Designing a minibinder against the pilus assembly protein CpaE

A phenylalanine stands out at this site, offering its aromatic ring from a strand beside a hydrophobic stretch of helix. It belongs to our target, the pilus assembly protein CpaE from Kouleothrix.

The target sequence, which may be one domain of the protein: MISASLAQQLKQRGLRWQPTERDFFLMPEHNLDGQVFVVSALPALVQSFSGQQTITFHGSIEWALDYVVLSEAVWLPSEIQLRELLAATLGPDAPLRLERLSRGYRLQVAIGAEMREFEETSAEECYALALLATMPEE

The starting binder, 67 residues long: GFRDISARVTPERRGDELYVNFNFTAKDDDGNNIIALHRVRVSGDADEVLRLARELAEQFAREIFSQ

Computed backbone of the complex, before any changes:
Amino acid sequence: MISASLAQQLKQRGLRWQPTERDFFLMPEHNLDGQVFVVSALPALVQSFSGQQTITFHGSIEWALDYVVLSEAVWLPSEIQLRELLAATLGPDAPLRLERLSRGYRLQVAIGAEMREFEETSAEECYALALLATMPEE
Amino acid sequence: GFRDISARVTPERRGDELYVNFNFTAKDDDGNNIIALHRVRVSGDADEVLRLARELAEQFAREIFSQ
């Protein structure tokens, strides 16, 4: 997982999140203990209790906190999500090379006319920093 | 993988509406606490709904965290 600080920087720079099942997120104002949340659905049993005592659960956290959760939630994108976001931002012709080193990873990527390198202990941090570098500062 | 999978179930009343709150927790391979929250609107007999929700909660937690 990327750091909470890096995830918040991505959000502040305008990273948009469309929540899908198995996405991870933080609630910074409500998550003082550093808890990580996951978007999930109750499997197969989500139906109403329409007069029969067949228990049906139709739920997601979005029902009760829809507008509040989205505005306060900070997405923790996965390595795959970050890589796909970066590739989409750079376009199909921009080379992207990740190398495993003895003590981490090195990502080489062209951002604009400049070849950039990012070296971190995890691949997802490399991708997150590269993605952040593609995003304009306010 | 996930370990230490658990579930907490609490009822909630808001006016005439009854909800069941599920708080599912697990630890990932790095030791992070992962939480899945579900607030579910329910109807019918409150005591029976809550009993059944508690009976199913561990199964729901395992299904959420087993993929």

Every structure and every effect on binding here is a computed prediction, and none has been measured.

That phenylalanine is target F57. At the start, the binder's third strand pairs its backbone with target V36 and V38 and runs on to F57, while its helix lies against target L42, L45, F49, I55 and F57. Each candidate is made from the running best, initially this design.

Our first candidate is F60->E, replacing a ring on the binder's helix that rests against target L42 and L45. Does it gain or lose affinity? It is predicted to gain, and becomes the running best. The glutamate forms a salt bridge with target R22 and a hydrogen bond to the backbone of target A41. The pose shifts too, and binder R41 pairs its backbone with target H58. These polar links probably outweigh the packing given up.

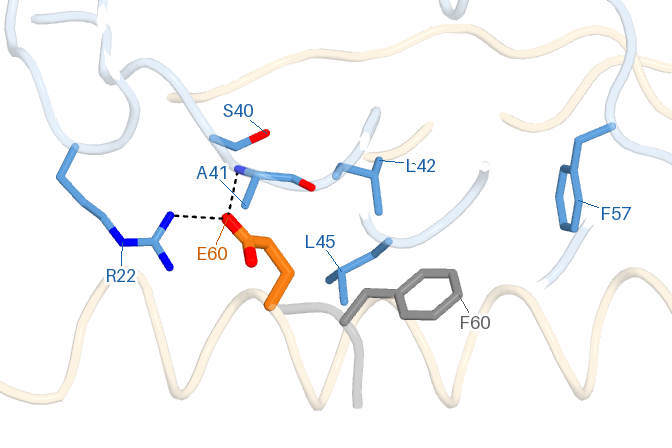
F60->E near target R22, A41, L42 and L45, with the old side chain gray, the new one orange and target residues blue. In every panel, a dashed line is a polar contact in that particular model; only those that persist from model to model count as bonds in the text.

Binder H38, on the third strand, hydrogen-bonds to target S40 and touches target L42, P43, I61 and W63. Which way does H38->N move binding? Sharply downward, in the prediction. No reliable pose emerges, but in this setting the smaller asparagine may surrender too much of the ring's packing.

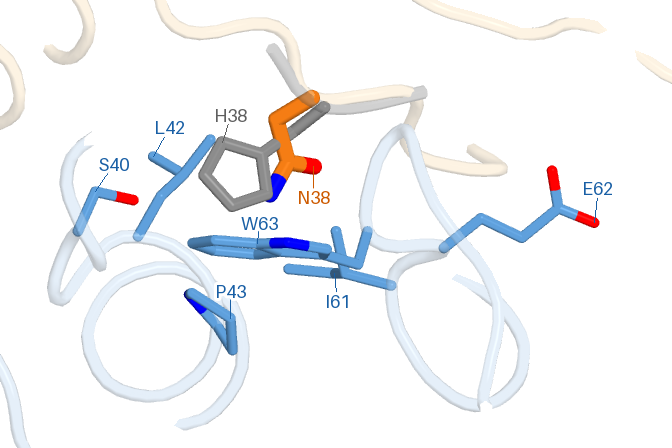
H38->N among target S40, L42, P43, I61 and W63.

Now take L37->Y, V42->T and D45->S together. On the binder's strand, L37 pairs with target A64 and V42 touches target F57, while loop residue D45 grazes target T54. Which should bind more tightly, this candidate or the running best? The running best, by a wide predicted margin. The candidate finds no convincing placement. A hydroxyl beside F57 could be costly, though any of the edits might be responsible.

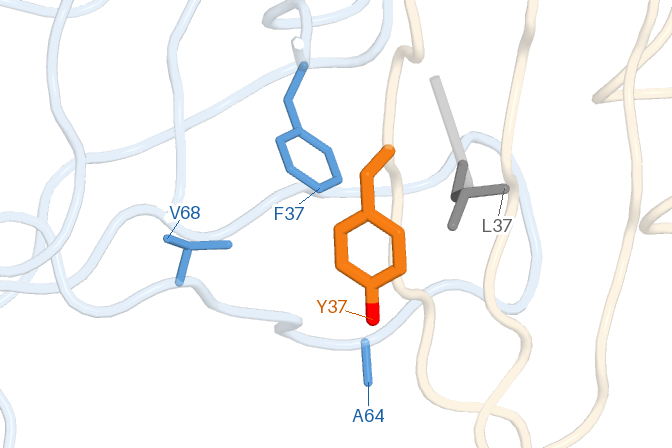
L37->Y with target F37, A64 and V68.

Binder I35 pairs its backbone with target V36 and V38 and leans its side chain on target F37. How does I35->K bind by comparison? It is predicted to bind far more weakly, with no settled pose. A branched hydrophobe suits both a strand and an aromatic neighbor, and lysine probably serves neither as well.

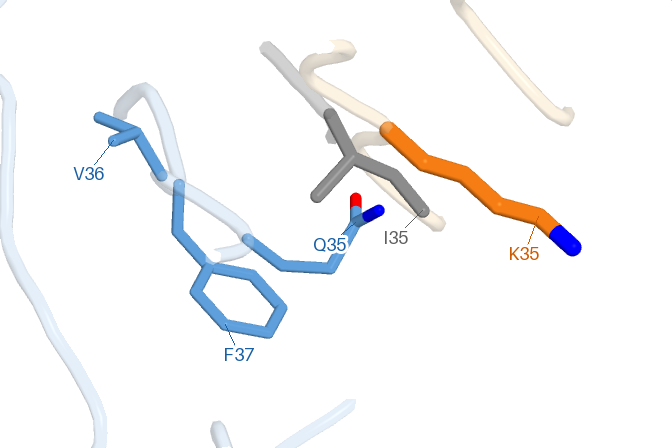
I35->K beside target Q35, V36 and F37.

V40->I adds one carbon to a binder strand residue that touches target F57 and I61. True or false: this candidate binds less tightly? True, and the predicted loss is large. The complex becomes uncertain, perhaps because there is little room for extra bulk among the present neighbors.

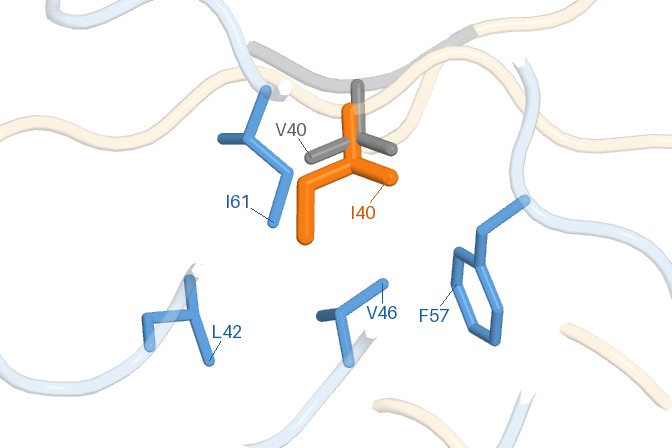
V40->I amid target L42, V46, F57 and I61.

On the binder's helix, Q59 lies against target L45. Can you tell me whether Q59->L gains or loses affinity? It is predicted to lose heavily, and no dependable pose remains. Leucine against leucine sounds agreeable, and the contacts do not explain the result.

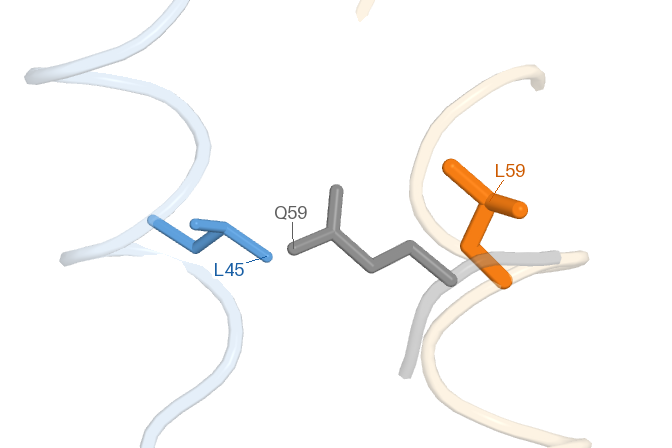
Q59->L next to target L45.

Farther along the helix, binder I64 touches target V38 and S40. In which direction does I64->M take binding? Upward: predicted binding improves, and the edit joins E60 in the running best. Methionine keeps those partners and also reaches target R22, presumably because its longer, flexible chain can lie along the arginine.

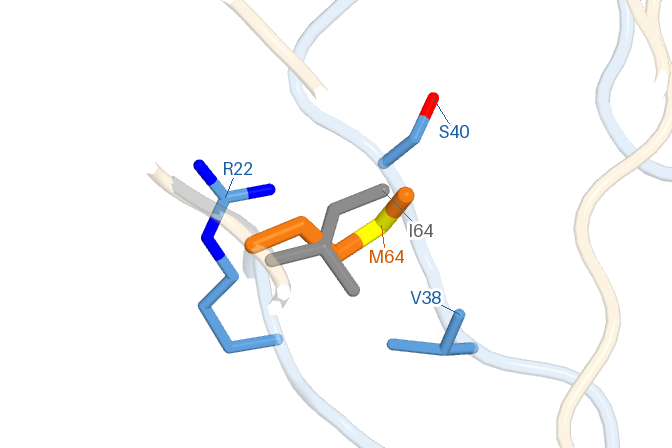
I64->M with target R22, V38 and S40.

L56->F enlarges a binder helix residue nestled against target L45 and F57. Which is tighter, the candidate or the running best? The prediction strongly favors the running best and cannot place the candidate with confidence. A rigid ring may be too bulky where leucine fits.

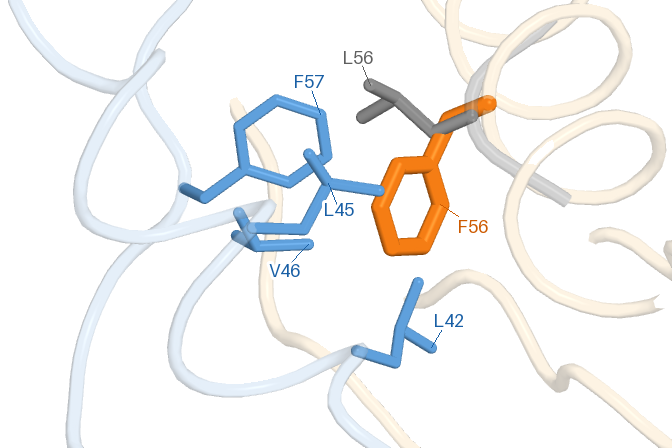
L56->F among target L42, L45, V46 and F57.

Consider V40->H, E60->Y and E63->A. Binder V40 touches target F57 and I61, and both helix glutamates form salt bridges with target R22. How does this combination bind? Much more weakly, as modelled, and without a clear pose. Removing the arginine's charged partners and putting a polar ring by F57 are both plausible causes.

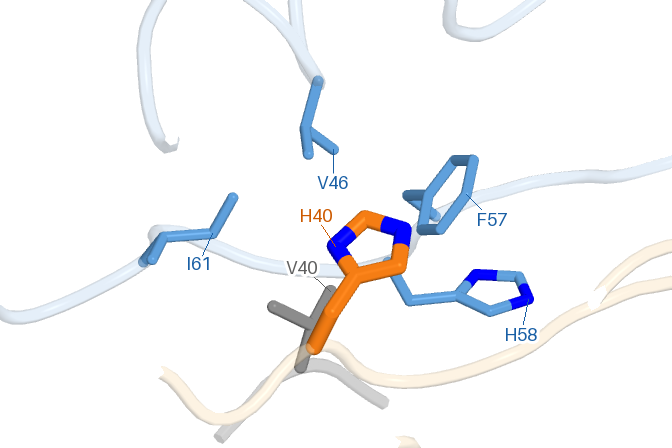
V40->H near target V46, F57, H58 and I61.

Binder M64 now rests on target R22, V38 and S40. True or false: M64->E weakens binding? True; the computed drop is steep and the placement unreliable. Despite the nearby arginine, this position seems to need a nonpolar chain to cover V38, which isoleucine and methionine both supply.

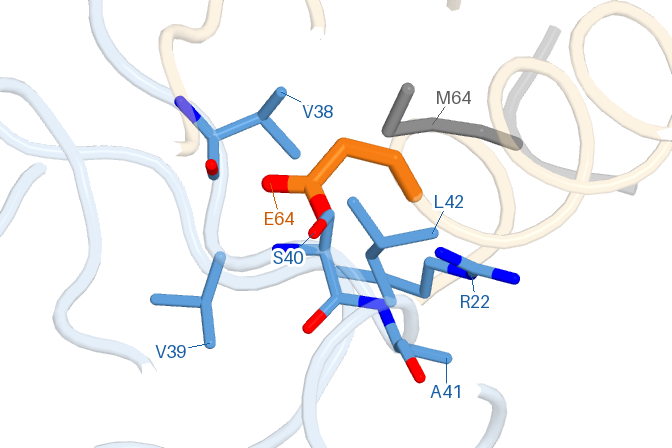
M64->E beside target R22, V38 and S40.

Next come A36->M, V42->K and E60->V. Binder A36 brushes target V38 and S40 from the strand, V42 meets target F57, and E60 bridges to target R22. Is affinity gained or lost? Much is lost in the prediction, along with any trustworthy pose. A charge against F57 or the missing salt bridge could explain it, but the edits are not separated.

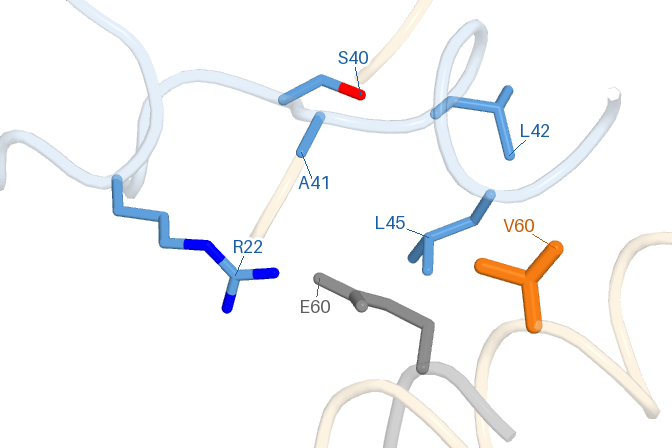
E60->V with target R22, S40 and A41.

Another candidate combines N33->D, H38->Y and E60->T. Binder N33 pairs its backbone with target V36, H38 hydrogen-bonds to target S40, and E60 holds target R22. Which way does binding go? Far downward, as computed, with no definite pose. Threonine cannot keep the salt bridge and tyrosine may crowd its site, though neither can be singled out.

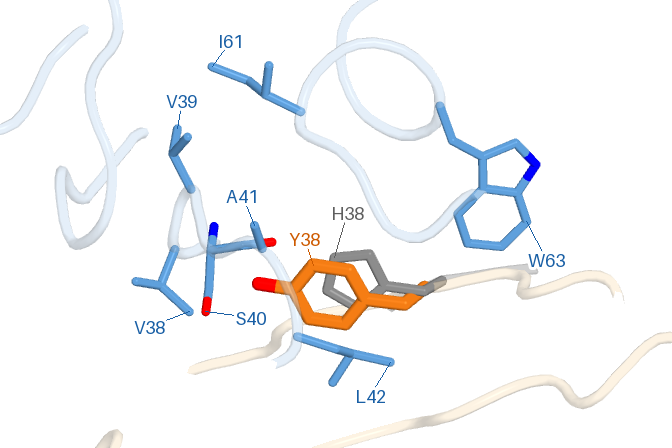
H38->Y among target S40, L42, I61 and W63.

Binder F2 sits in a loop and only skims target F24. Which binds more tightly, F2->I or the running best? The running best is predicted to be far tighter, and the candidate has no secure pose. So slight a contact does not account for so large a change.

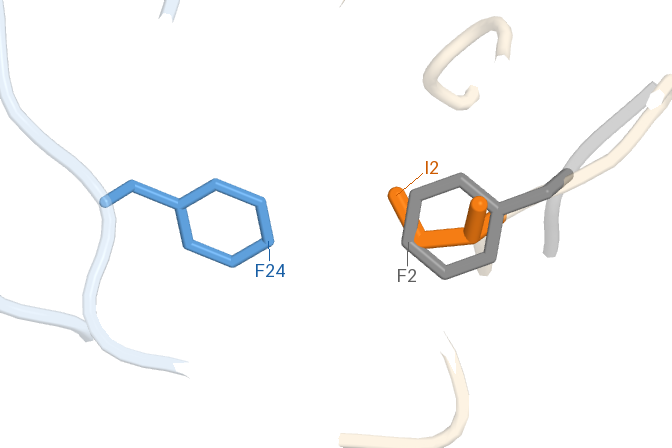
F2->I near target F24.

Binder I34, on the third strand, fits against target F24, V36 and V38. How would you expect I34->M to bind? Far more weakly, says the prediction, which leaves its placement unresolved. Methionine is still hydrophobic, so isoleucine's branched shape and preference for strands may be what matter.

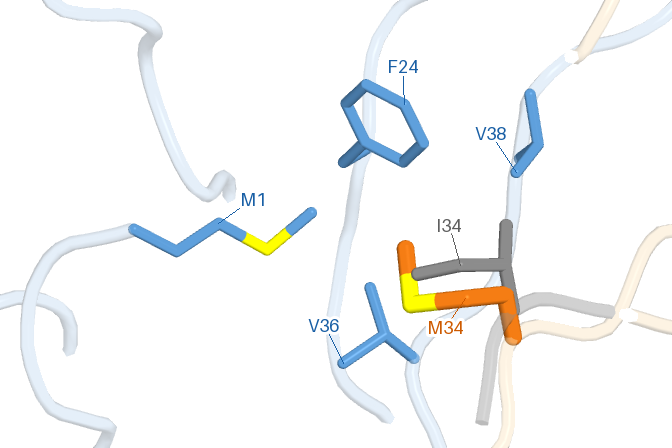
I34->M with target M1, F24, V36 and V38.

Take F22->R, V42->A and E60->D. Binder F22 reaches from the second strand to target L42, V42 touches target F57, and E60 links to target R22 and A41. True or false: this candidate binds less tightly? True, by a large predicted margin and with no firm pose. Aspartate keeps the charge with less reach, while the other edits reduce hydrophobic cover; each could contribute.

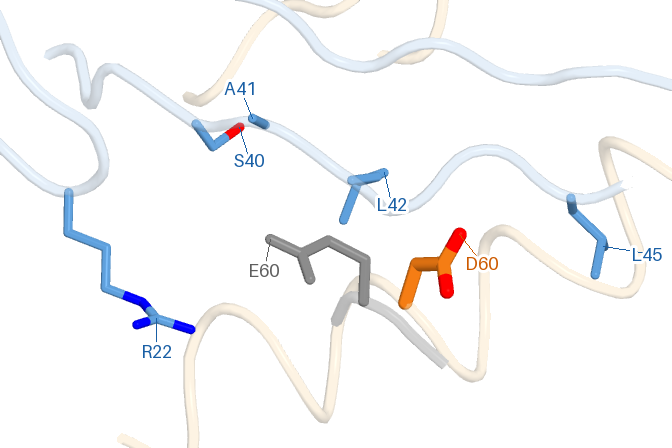
E60->D near target R22, S40, A41 and L42.

Now try F2->W, R39->H and G44->F. Binder loop residues F2 and G44 lightly touch target F24 and T54 respectively, and strand residue R39 forms a salt bridge with target D66. Does affinity rise or fall? Predicted affinity falls a long way, and the arrangement becomes uncertain. The loss of a positive charge may matter, as may the loss of a flexible glycine.

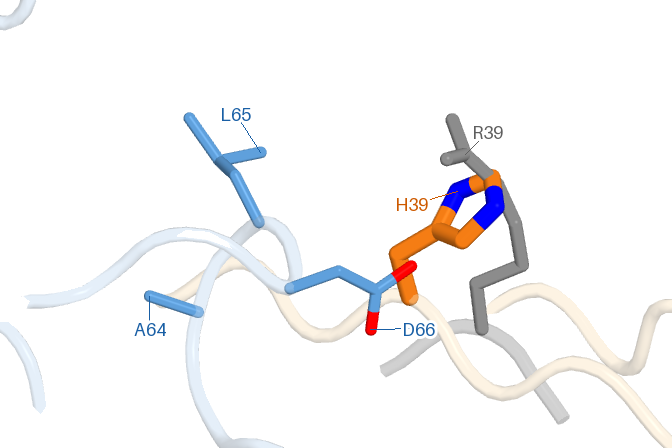
R39->H beside target A64, L65 and D66.

The next candidate joins H38->N, V40->I and L52->K. Binder H38 contacts target S40, L42, P43 and I61, V40 touches target F57 and I61, and helix residue L52 lies on target F49 and F57. Which way does binding move? Upward in the prediction, and all three edits enter the running best.

Binder N38 keeps the hydrogen bond to target S40, I40 meets target L42, V46 and F57, and K52 lies against target F49, I55 and F57, probably using its hydrocarbon stem. Binder E48 also gains a hydrogen bond to target T54. Recall that H38->N and V40->I each fared badly alone, before M64 was present. Perhaps shrinking one strand residue makes room for enlarging the other, or perhaps K52 or M64 changes the fit. No single edit can take the credit.

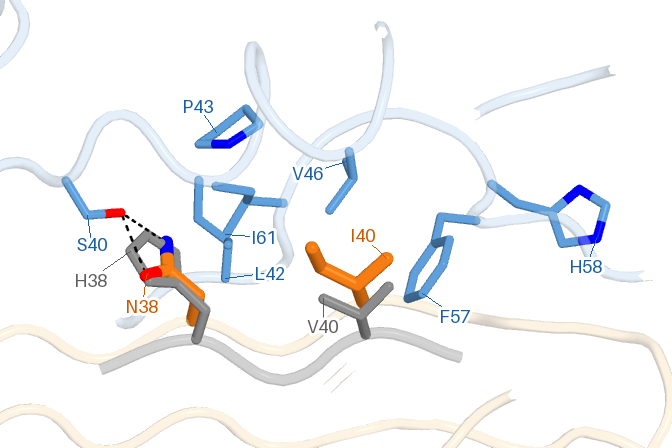
H38->N and V40->I with target S40, L42, V46 and F57.

At the end of the third strand, binder S43 pairs its backbone with target T56 and hydrogen-bonds to target H58. Which is tighter, S43->K or the running best? The running best, by a large computed margin. Lysine makes no lasting contact with the target, and binder R41, E48 and K52 lose contacts with target H58, T54 and I55 respectively. Despite gains elsewhere, including a salt bridge from binder E63 to target R22, this end of the interface seems to loosen without serine.

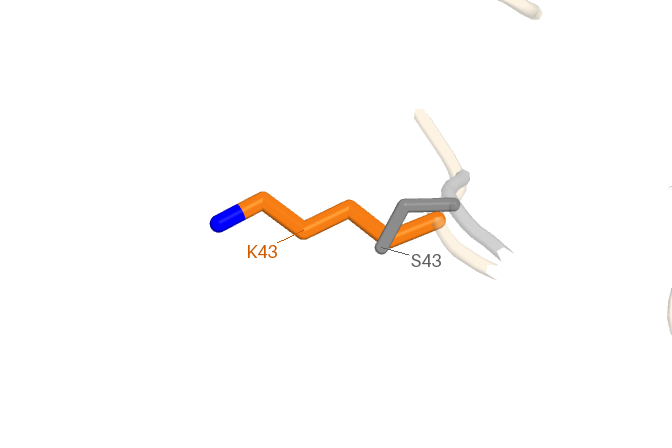
S43->K, with no target residue near enough to be drawn.

At the strand's other end, binder N32 just brushes target M1 and V36. How does N32->I bind by comparison? About the same, as predicted, so the edit is not kept. Isoleucine does settle against target V36, but packing at this edge apparently adds little.

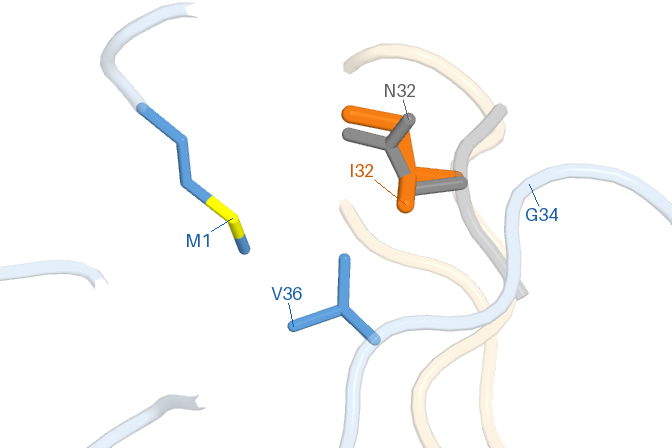
N32->I near target M1, G34 and V36.

The best design overall therefore carries H38->N, V40->I, L52->K, F60->E and I64->M. It is predicted to bind far better than the start, with a confidently modelled interface.

Its sequence: GFRDISARVTPERRGDELYVNFNFTAKDDDGNNIIALNRIRVSGDADEVLRKARELAEQEAREMFSQ

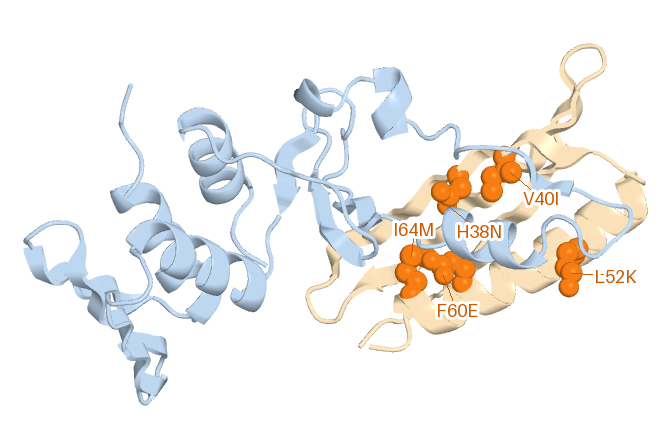
The whole final complex, with the target pale blue, the binder pale orange and side chains that differ from the start as orange spheres.

So what does this target want? The predictions favor a binder strand that pairs with target V36 and V38 at one end and target T56 and H58 at the other. Along it they favor branched hydrophobes at binder positions 34, 35, 40 and 42, the latter two against target F57, with a hydrogen-bonding partner for target S40 at position 38 and a small serine at 43. On the binder's helix they favor leucine at 56, glutamine at 59, glutamate at 60 to meet target R22, and flexible, nonpolar methionine at 64.

They disfavor lysine at binder positions 35 and 43, glutamate at 64 and phenylalanine at 56, and they warn against treating the lightly engaged binder F2 as dispensable. Binder N38, I40 and K52 are best kept as a set, since the predictions favor the first two only in that company.